# Nanobody design against an HTH gntR-type domain-containing protein

Target, an HTH gntR-type domain-containing protein from Enterobacteriaceae: MGHKPLYRQIADRIREQITCGELKPGDALPTESALQTEFGVSRVTVRQALRQLVEQQILESIQGSGTYVKEERVNYDYFSVNQF

Starting nanobody, numbered sequentially along the chain: QVQLVESGGGSVQAGGSLRLSCAASGNTSSIYVLGWFRQAPGKEREGVAALHTVLGVPYYADSVKGRFTVSLDNAKNTVYLQMNSLKPEDTALYYCAAIVRPGDDNWDNPALYNYWGQGTQVTVSA

This is the structural model for those sequences.
Amino acid sequence: MGHKPLYRQIADRIREQITCGELKPGDALPTESALQTEFGVSRVTVRQALRQLVEQQILESIQGSGTYVKEERVNYDYFSVNQF
Amino acid sequence: QVQLVESGGGSVQAGGSLRLSCAASGNTSSIYVLGWFRQAPGKEREGVAALHTVLGVPYYADSVKGRFTVSLDNAKNTVYLQMNSLKPEDTALYYCAAIVRPGDDNWDNPALYNYWGQGTQVTVSA
């Protein structure tokens, strides 16, 4: 049928960079402009990809600072259960 | 500057196959989309297929889906259009074209393309 949207392709490639260790927890992503050049896409498409990854708890956006690979650990409010 | 040179055109009977080549030279690292357009006598130029060079995403006109395949050889800076199950309606002058700035707008809009080849004729006889 059709190909998956470009923003999902970009999100998948960034996820792959995290999985393979090129991007580590706490690392800053390149700027939106740098990502546009790297992937050859519009700013809207870059923003869609980043938004998807933030919504999926893979990245976090820190206003005024940039977009970062989210730390891996999960905190539970009720009993502070450790991840294992 | 980018230069595009098409080759591989010719005459073939309906049902046959041809492979078009488009060799890119010059500042090829600036190319983000390589597309194929065609123009038959008395018709407007139309998009046939395109390839996003960074993401490897192909695009096809509905009229050629399943019959045509676009591919890229990065080592040779050459895009190919494999045309199978050719029909008389595919008869046209085929152009290679390139978009040299980041973007993912409509692949089939010729106004977005910065560089064009001179074209190669494809003729499909009944």

All structures and binding effects described here were predicted by computation, not measured in experiments.

## Round 1: Pro58→Asn and Asp104→Ser

The binder's Pro58, in CDR2, only grazed the target's His3. Asp104, in CDR3, hydrogen-bonded to the target's Ser42, including its backbone, and to Thr45. With both replaced, the variant ranked worse and was set aside.

It could not be placed confidently on the target. Serine is shorter than aspartate and uncharged, so it may have failed to sustain those hydrogen bonds, but losing the rigid proline could also have mattered.

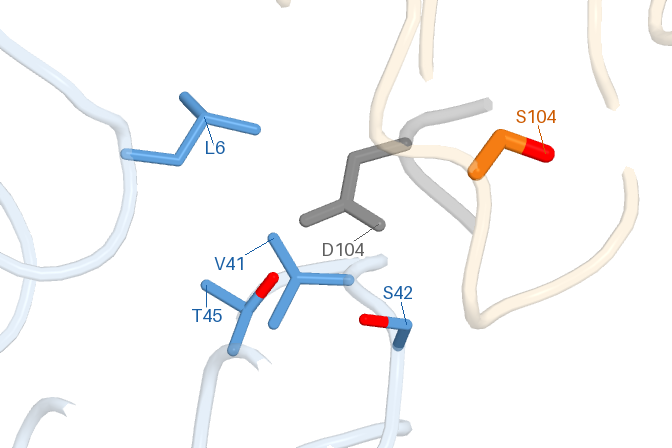
Asp104→Ser near the target's Leu6, Val41, Ser42 and Thr45, with the old side chain gray, the new one orange and target residues blue. The close-ups each come from a single predicted structure, whose polar contacts are dashed; the discussion ignores those that don't recur across predictions.

## Round 2: Val57→Thr

Val57, in CDR2, rested against the target's Leu6 and Gln9. Threonine, which has a similar shape but carries a hydroxyl, left the ranking about the same, and valine stayed.

Thr57 packed against the target's His3 and Gln9 and hydrogen-bonded to Gln9. Elsewhere, the binder's Asp104 gained packing on Ser42, while its His52 lost packing on Gly40. These gains and losses may have offset each other.

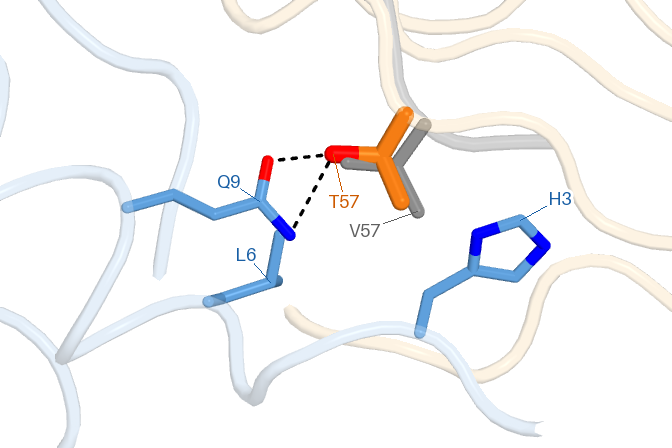
Val57→Thr with the target's His3, Leu6 and Gln9.

## Round 3: Pro102→Val

In CDR3, Pro102 lay against the target's Gly40 and Val41. Valine ranked about level with it and was not adopted.

Val102 still touched the target's Val41 but traded Gly40 for Ser42. One compact nonpolar side chain apparently served as well as another.

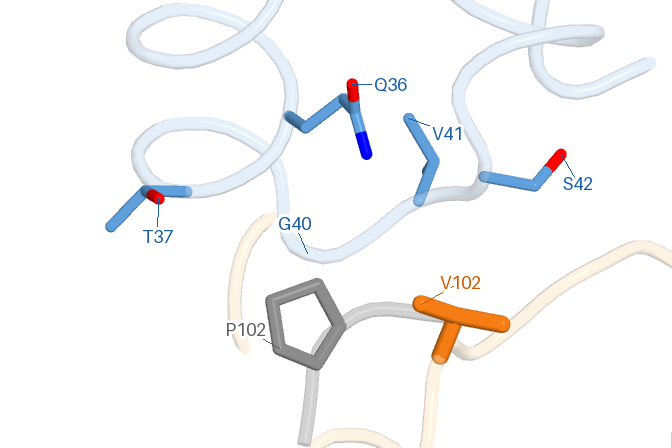
Pro102→Val with the target's Gln36, Thr37, Gly40, Val41 and Ser42.

## Round 4: Pro58→His and Val100→Thr

The binder's Pro58 made only its glancing contact with the target's His3, and Val100, in CDR3, had no lasting contact. The pair of mutations ranked better, and both entered the working design.

His58 merely brushed the target's Met1 and Gly2, and Thr100 again made no consistent contact. The binder's Leu55 gained packing on Gln9 and its Asp104 on Ser42, while its His52 lost both its hydrogen bond and its packing with Gly40. An indirect change in how the loops sat is plausible, but neither mutation could be credited separately.

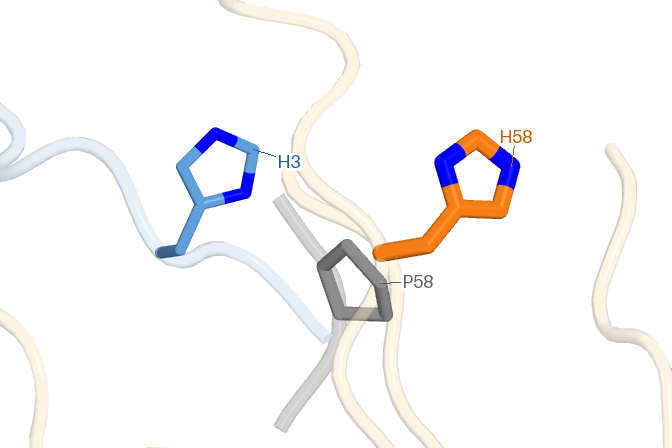
Pro58→His beside the target's His3.

## Round 5: His52→Arg

His52, in CDR2, now hydrogen-bonded to the backbone of the target's Phe39. Arginine ranked better here and was carried forward.

Arg52 packed against the target's Leu6 and hydrogen-bonded to the Gly40 backbone. The binder's Tyr32 gained packing on Thr37 and Phe39, and its Val57 on His3, although its Leu55 lost a backbone hydrogen bond to Arg13. Arginine combines a long, partly nonpolar stem with a tip rich in hydrogen-bond donors, which probably let it serve both a leucine and a backbone carbonyl.

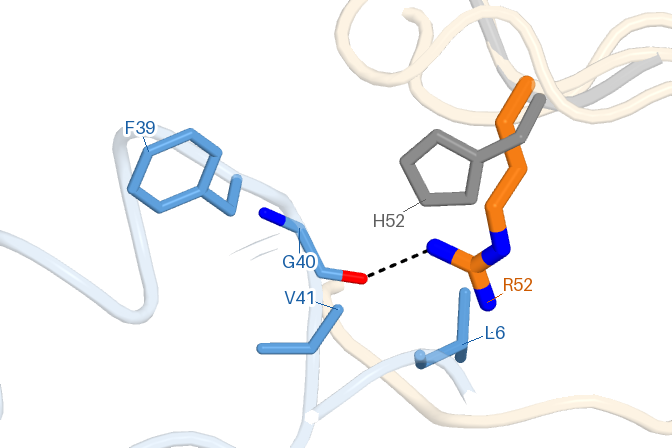
His52→Arg with the target's Leu6, Phe39, Gly40 and Val41.

## Round 6: His58→Lys

The binder's His58 had no persistent contact with the target at this stage. Changing it to lysine made little difference to the ranking, so histidine remained.

Lys58 formed a backbone hydrogen bond to the target's His3. That residue lies near the chain's end, where an exposed and possibly mobile contact may be worth little.

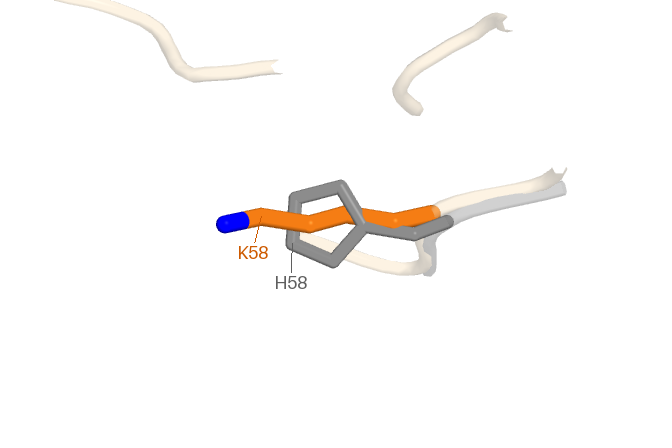
His58→Lys, with no target residue close enough to be drawn.

## Round 7: Val57→Thr

In the current working design, Val57 packed against the target's His3 and Gln9. This time threonine ranked better, and it was kept.

Thr57 preserved both contacts and added a hydrogen bond to Gln9, whose amide is a natural partner for a hydroxyl. The same bond had brought no benefit in round 2. There, however, the swap also cost contacts with Leu6 and Gly40, whereas here it cost none, so its value seemed to depend on the surrounding residues.

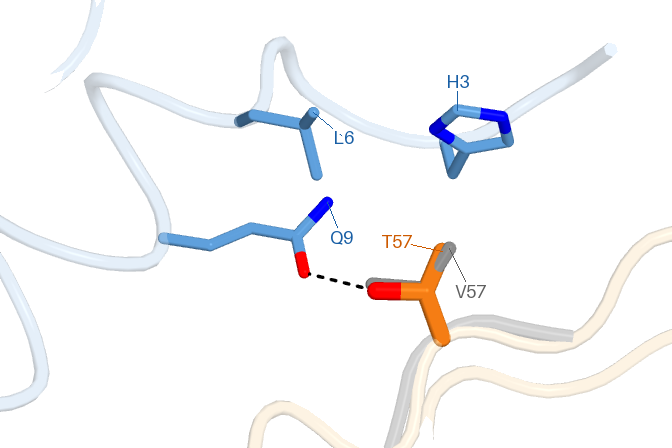
Val57→Thr with the target's His3, Leu6 and Gln9.

## Round 8: Arg52→His and Gly103→Val

The binder's Arg52 touched the target's Leu6 and hydrogen-bonded to the Gly40 backbone. Gly103, in CDR3, made a backbone-to-backbone hydrogen bond with the same Gly40. The double mutant ranked far worse, and the working design was unchanged.

His52 bonded to the backbones of the target's Phe39 and Gly40 and packed on Gly40, but did not contact Leu6. Val103 kept the backbone bond, and the binder's Asp105 gained packing and a backbone hydrogen bond at Leu6. However, the binder's Tyr32 lost its packing on Thr37 and Phe39, and its Leu55 on Gln9. That lost packing may have outweighed the new hydrogen bonds, though this round alone could not say which mutation was responsible.

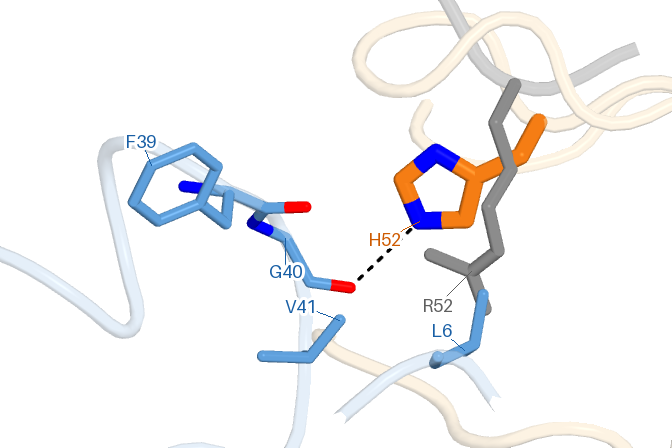
Arg52→His with the target's Leu6, Phe39, Gly40 and Val41.

## Round 9: Val54→Asp

Val54, in CDR2, packed against the target's Phe39 and made a backbone hydrogen bond to Arg13. With aspartate in its place, the design ranked far worse and was dropped.

No reliable pose emerged. A carboxylate is costly to take out of water and press against a phenyl ring, which probably explained the result despite the positively charged Arg13 nearby.

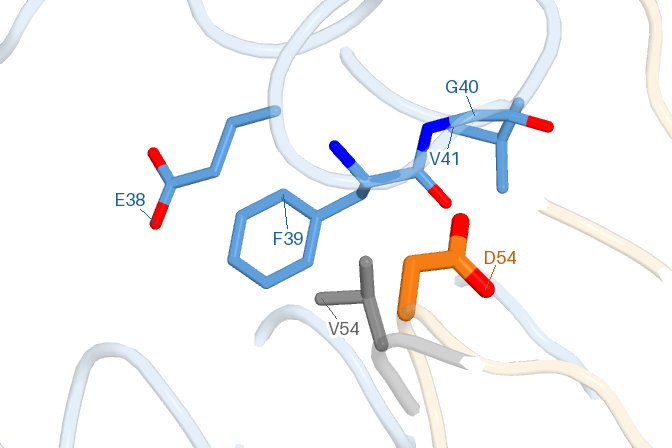
Val54→Asp laid onto the earlier design's pose, with the target's Glu38, Phe39, Gly40 and Val41.

## Round 10: Gly103→Val

The binder's Gly103, backbone-bonded to the target's Gly40, was now mutated with Arg52 left in place. This variant ranked better and became the working design.

Val103 made the same bond and no new contact, so the contacts did not explain the gain. Valine restricts the backbone more than glycine does and may have steadied CDR3. The result also pointed to Arg52→His, alone or in combination with valine, as the cause of the drop in round 8.

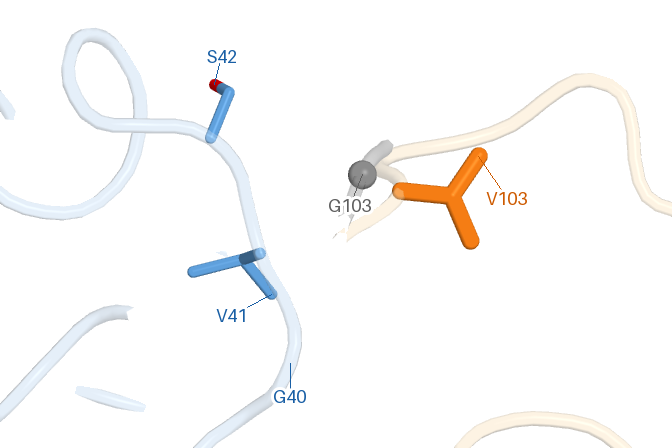
Gly103→Val with the target's Gly40, Val41 and Ser42.

## Round 11: Tyr32→Asn

Tyr32, in CDR1, covered the target's Thr37, Phe39 and Gly40 and hydrogen-bonded to the Thr37 backbone. The much smaller asparagine ranked about the same, and tyrosine was retained.

Asn32 touched only Gly40, and the binder's Pro102 lost its own contact with that residue. The tyrosine's contacts apparently contributed less than their extent suggested, which also weakened the case for blaming round 8 on their loss.

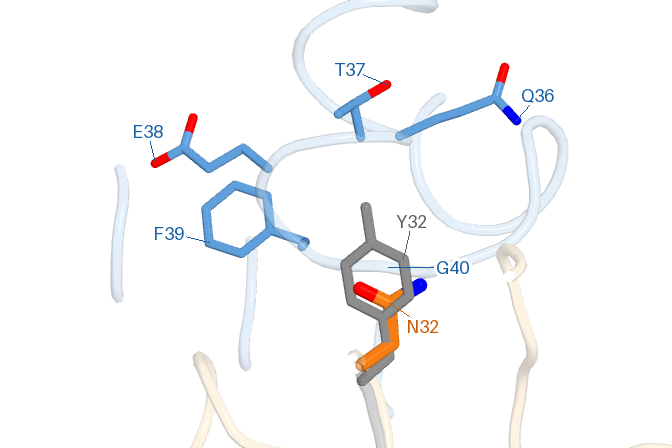
Tyr32→Asn with the target's Gln36, Thr37, Glu38, Phe39 and Gly40.

## Round 12: His58→Lys

The binder's His58 now lightly brushed the target's His3. Lysine ranked neither better nor worse to any clear degree and was not taken up.

As in round 6, Lys58 made a backbone hydrogen bond to His3. Its repeated lack of effect suggested that this edge of the interface mattered little.

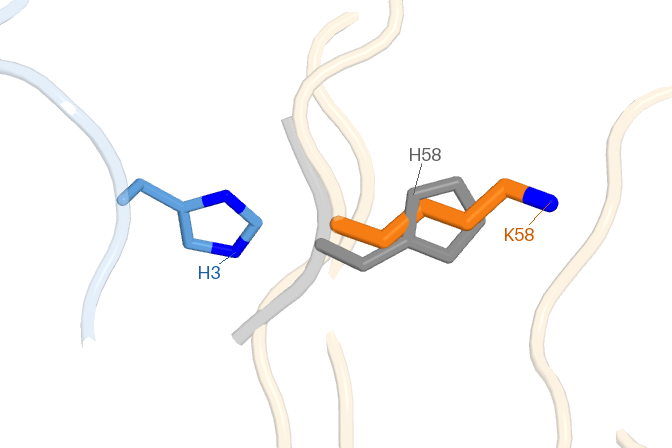
His58→Lys beside the target's His3.

## Round 13: Pro102→Met

The binder's Pro102 sat against the target's Gly40 and Val41. Methionine ranked worse, so proline stayed.

Met102 reached the target's Gln36 and Thr37 and kept Gly40, but gave up Val41. Proline and the tolerated valine of round 3 had both touched Val41, and both limit backbone motion. A long, flexible side chain may have sacrificed both advantages.

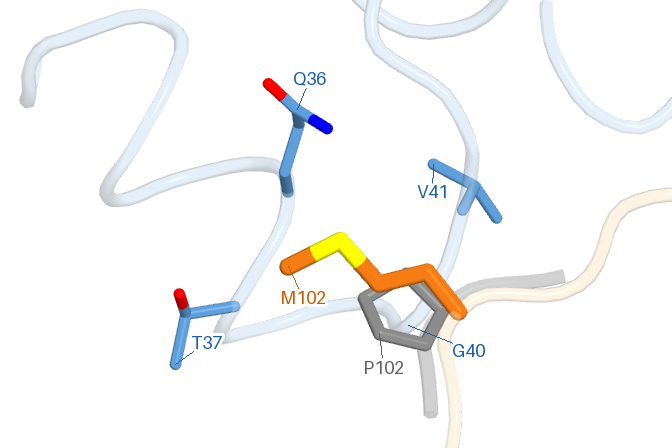
Pro102→Met with the target's Gln36, Thr37, Gly40 and Val41.

## Round 14: Leu55→Ser

Leu55, in CDR2, nestled among the target's Gln9, Ile10 and Phe39, with a backbone hydrogen bond to Arg13. The serine variant ranked far worse and was discarded.

Its position on the target could not be predicted with confidence. A small polar side chain would leave the hydrophobic patch at Ile10 and Phe39 poorly covered, so leucine was probably a principal anchor.

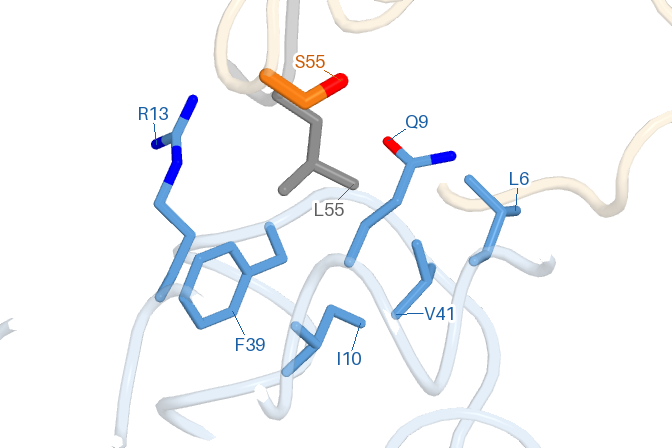
Leu55→Ser laid onto the earlier design's pose, with the target's Leu6, Gln9, Ile10, Arg13, Phe39 and Val41.

## Round 15: His58→Lys and Asp105→Gly

The binder's His58 skimmed the target's His3, while Asp105, in CDR3, packed against Leu6. Together the mutations ranked worse, and neither was kept.

Lys58 only grazed His3, and Gly105 had no stable contact. Because His58→Lys alone had been neutral in this same working design, the glycine was the likelier cause. It removed the Leu6 contact and may have loosened the loop.

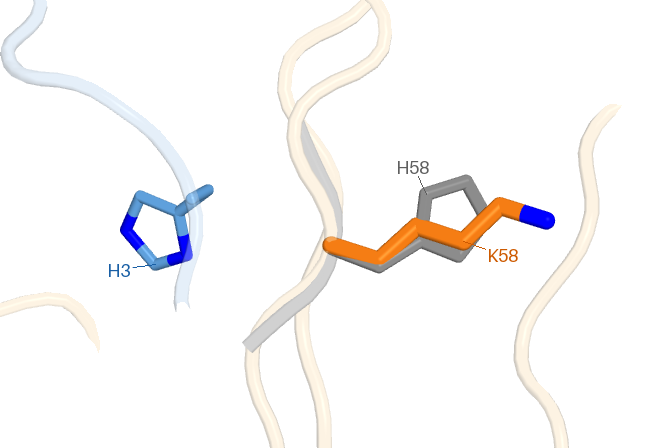
His58→Lys beside the target's His3.

## Round 16: His58→Thr

The binder's His58, still in faint contact with the target's His3, was changed to threonine. The ranking hardly moved, and histidine was retained.

Thr58 made a backbone hydrogen bond to His3, as lysine had done. Side chains of quite different size and charge thus seemed interchangeable here.

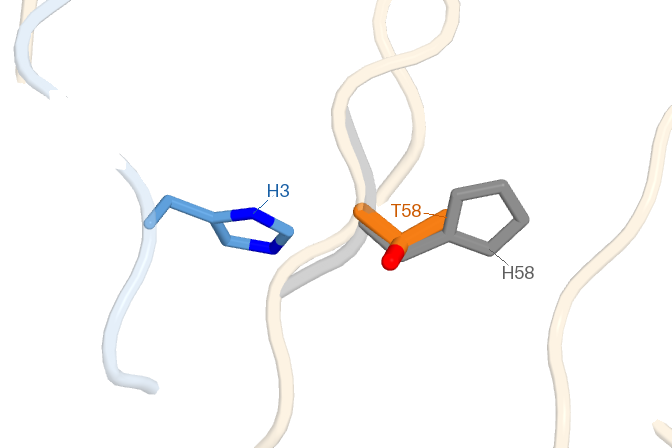
His58→Thr beside the target's His3.

## The final design

The best design overall came from round 10 and carried His52→Arg, Val57→Thr, Pro58→His, Val100→Thr and Gly103→Val. It ranked far better than the starting nanobody, and its predicted interface was moderately confident.

Final sequence: QVQLVESGGGSVQAGGSLRLSCAASGNTSSIYVLGWFRQAPGKEREGVAALRTVLGTHYYADSVKGRFTVSLDNAKNTVYLQMNSLKPEDTALYYCAAITRPVDDNWDNPALYNYWGQGTQVTVSA

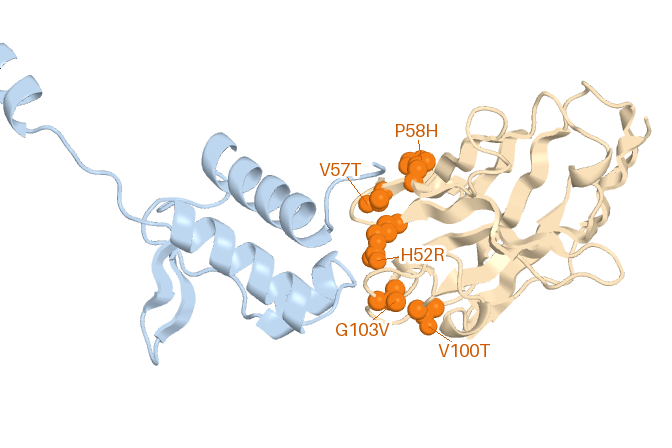
The whole final complex, with the target pale blue, the binder pale orange and side chains that differ from the start shown as orange spheres.

## What this target wants from a binder

The predictions favored a hydrophobic anchor in CDR2, with the binder's Val54 and Leu55 covering the target's Phe39 and Ile10 and their backbones bonding to Arg13. Beside it, they favored a long hydrogen-bond donor, Arg52, spanning the target's Leu6 and Gly40. Once the neighboring mutations were in place, they also preferred a small hydroxyl-bearing residue, Thr57, facing the target's Gln9.

In CDR3, they favored compact residues along the target's Gly40–Ser42 loop: proline or valine at binder position 102 and valine at 103. Asp104 bonded to the target's Ser42 and Thr45, and Asp105 packed against Leu6. Both aspartates appeared worth keeping, although neither was mutated alone. Binder position 58 accepted histidine, lysine or threonine, and position 32 tolerated asparagine.

The predictions argued most strongly against a negative charge at binder position 54, a small polar residue at 55 and, by inference, a return to histidine at 52. They also disfavored a long, flexible side chain at 102 and probably glycine at 105.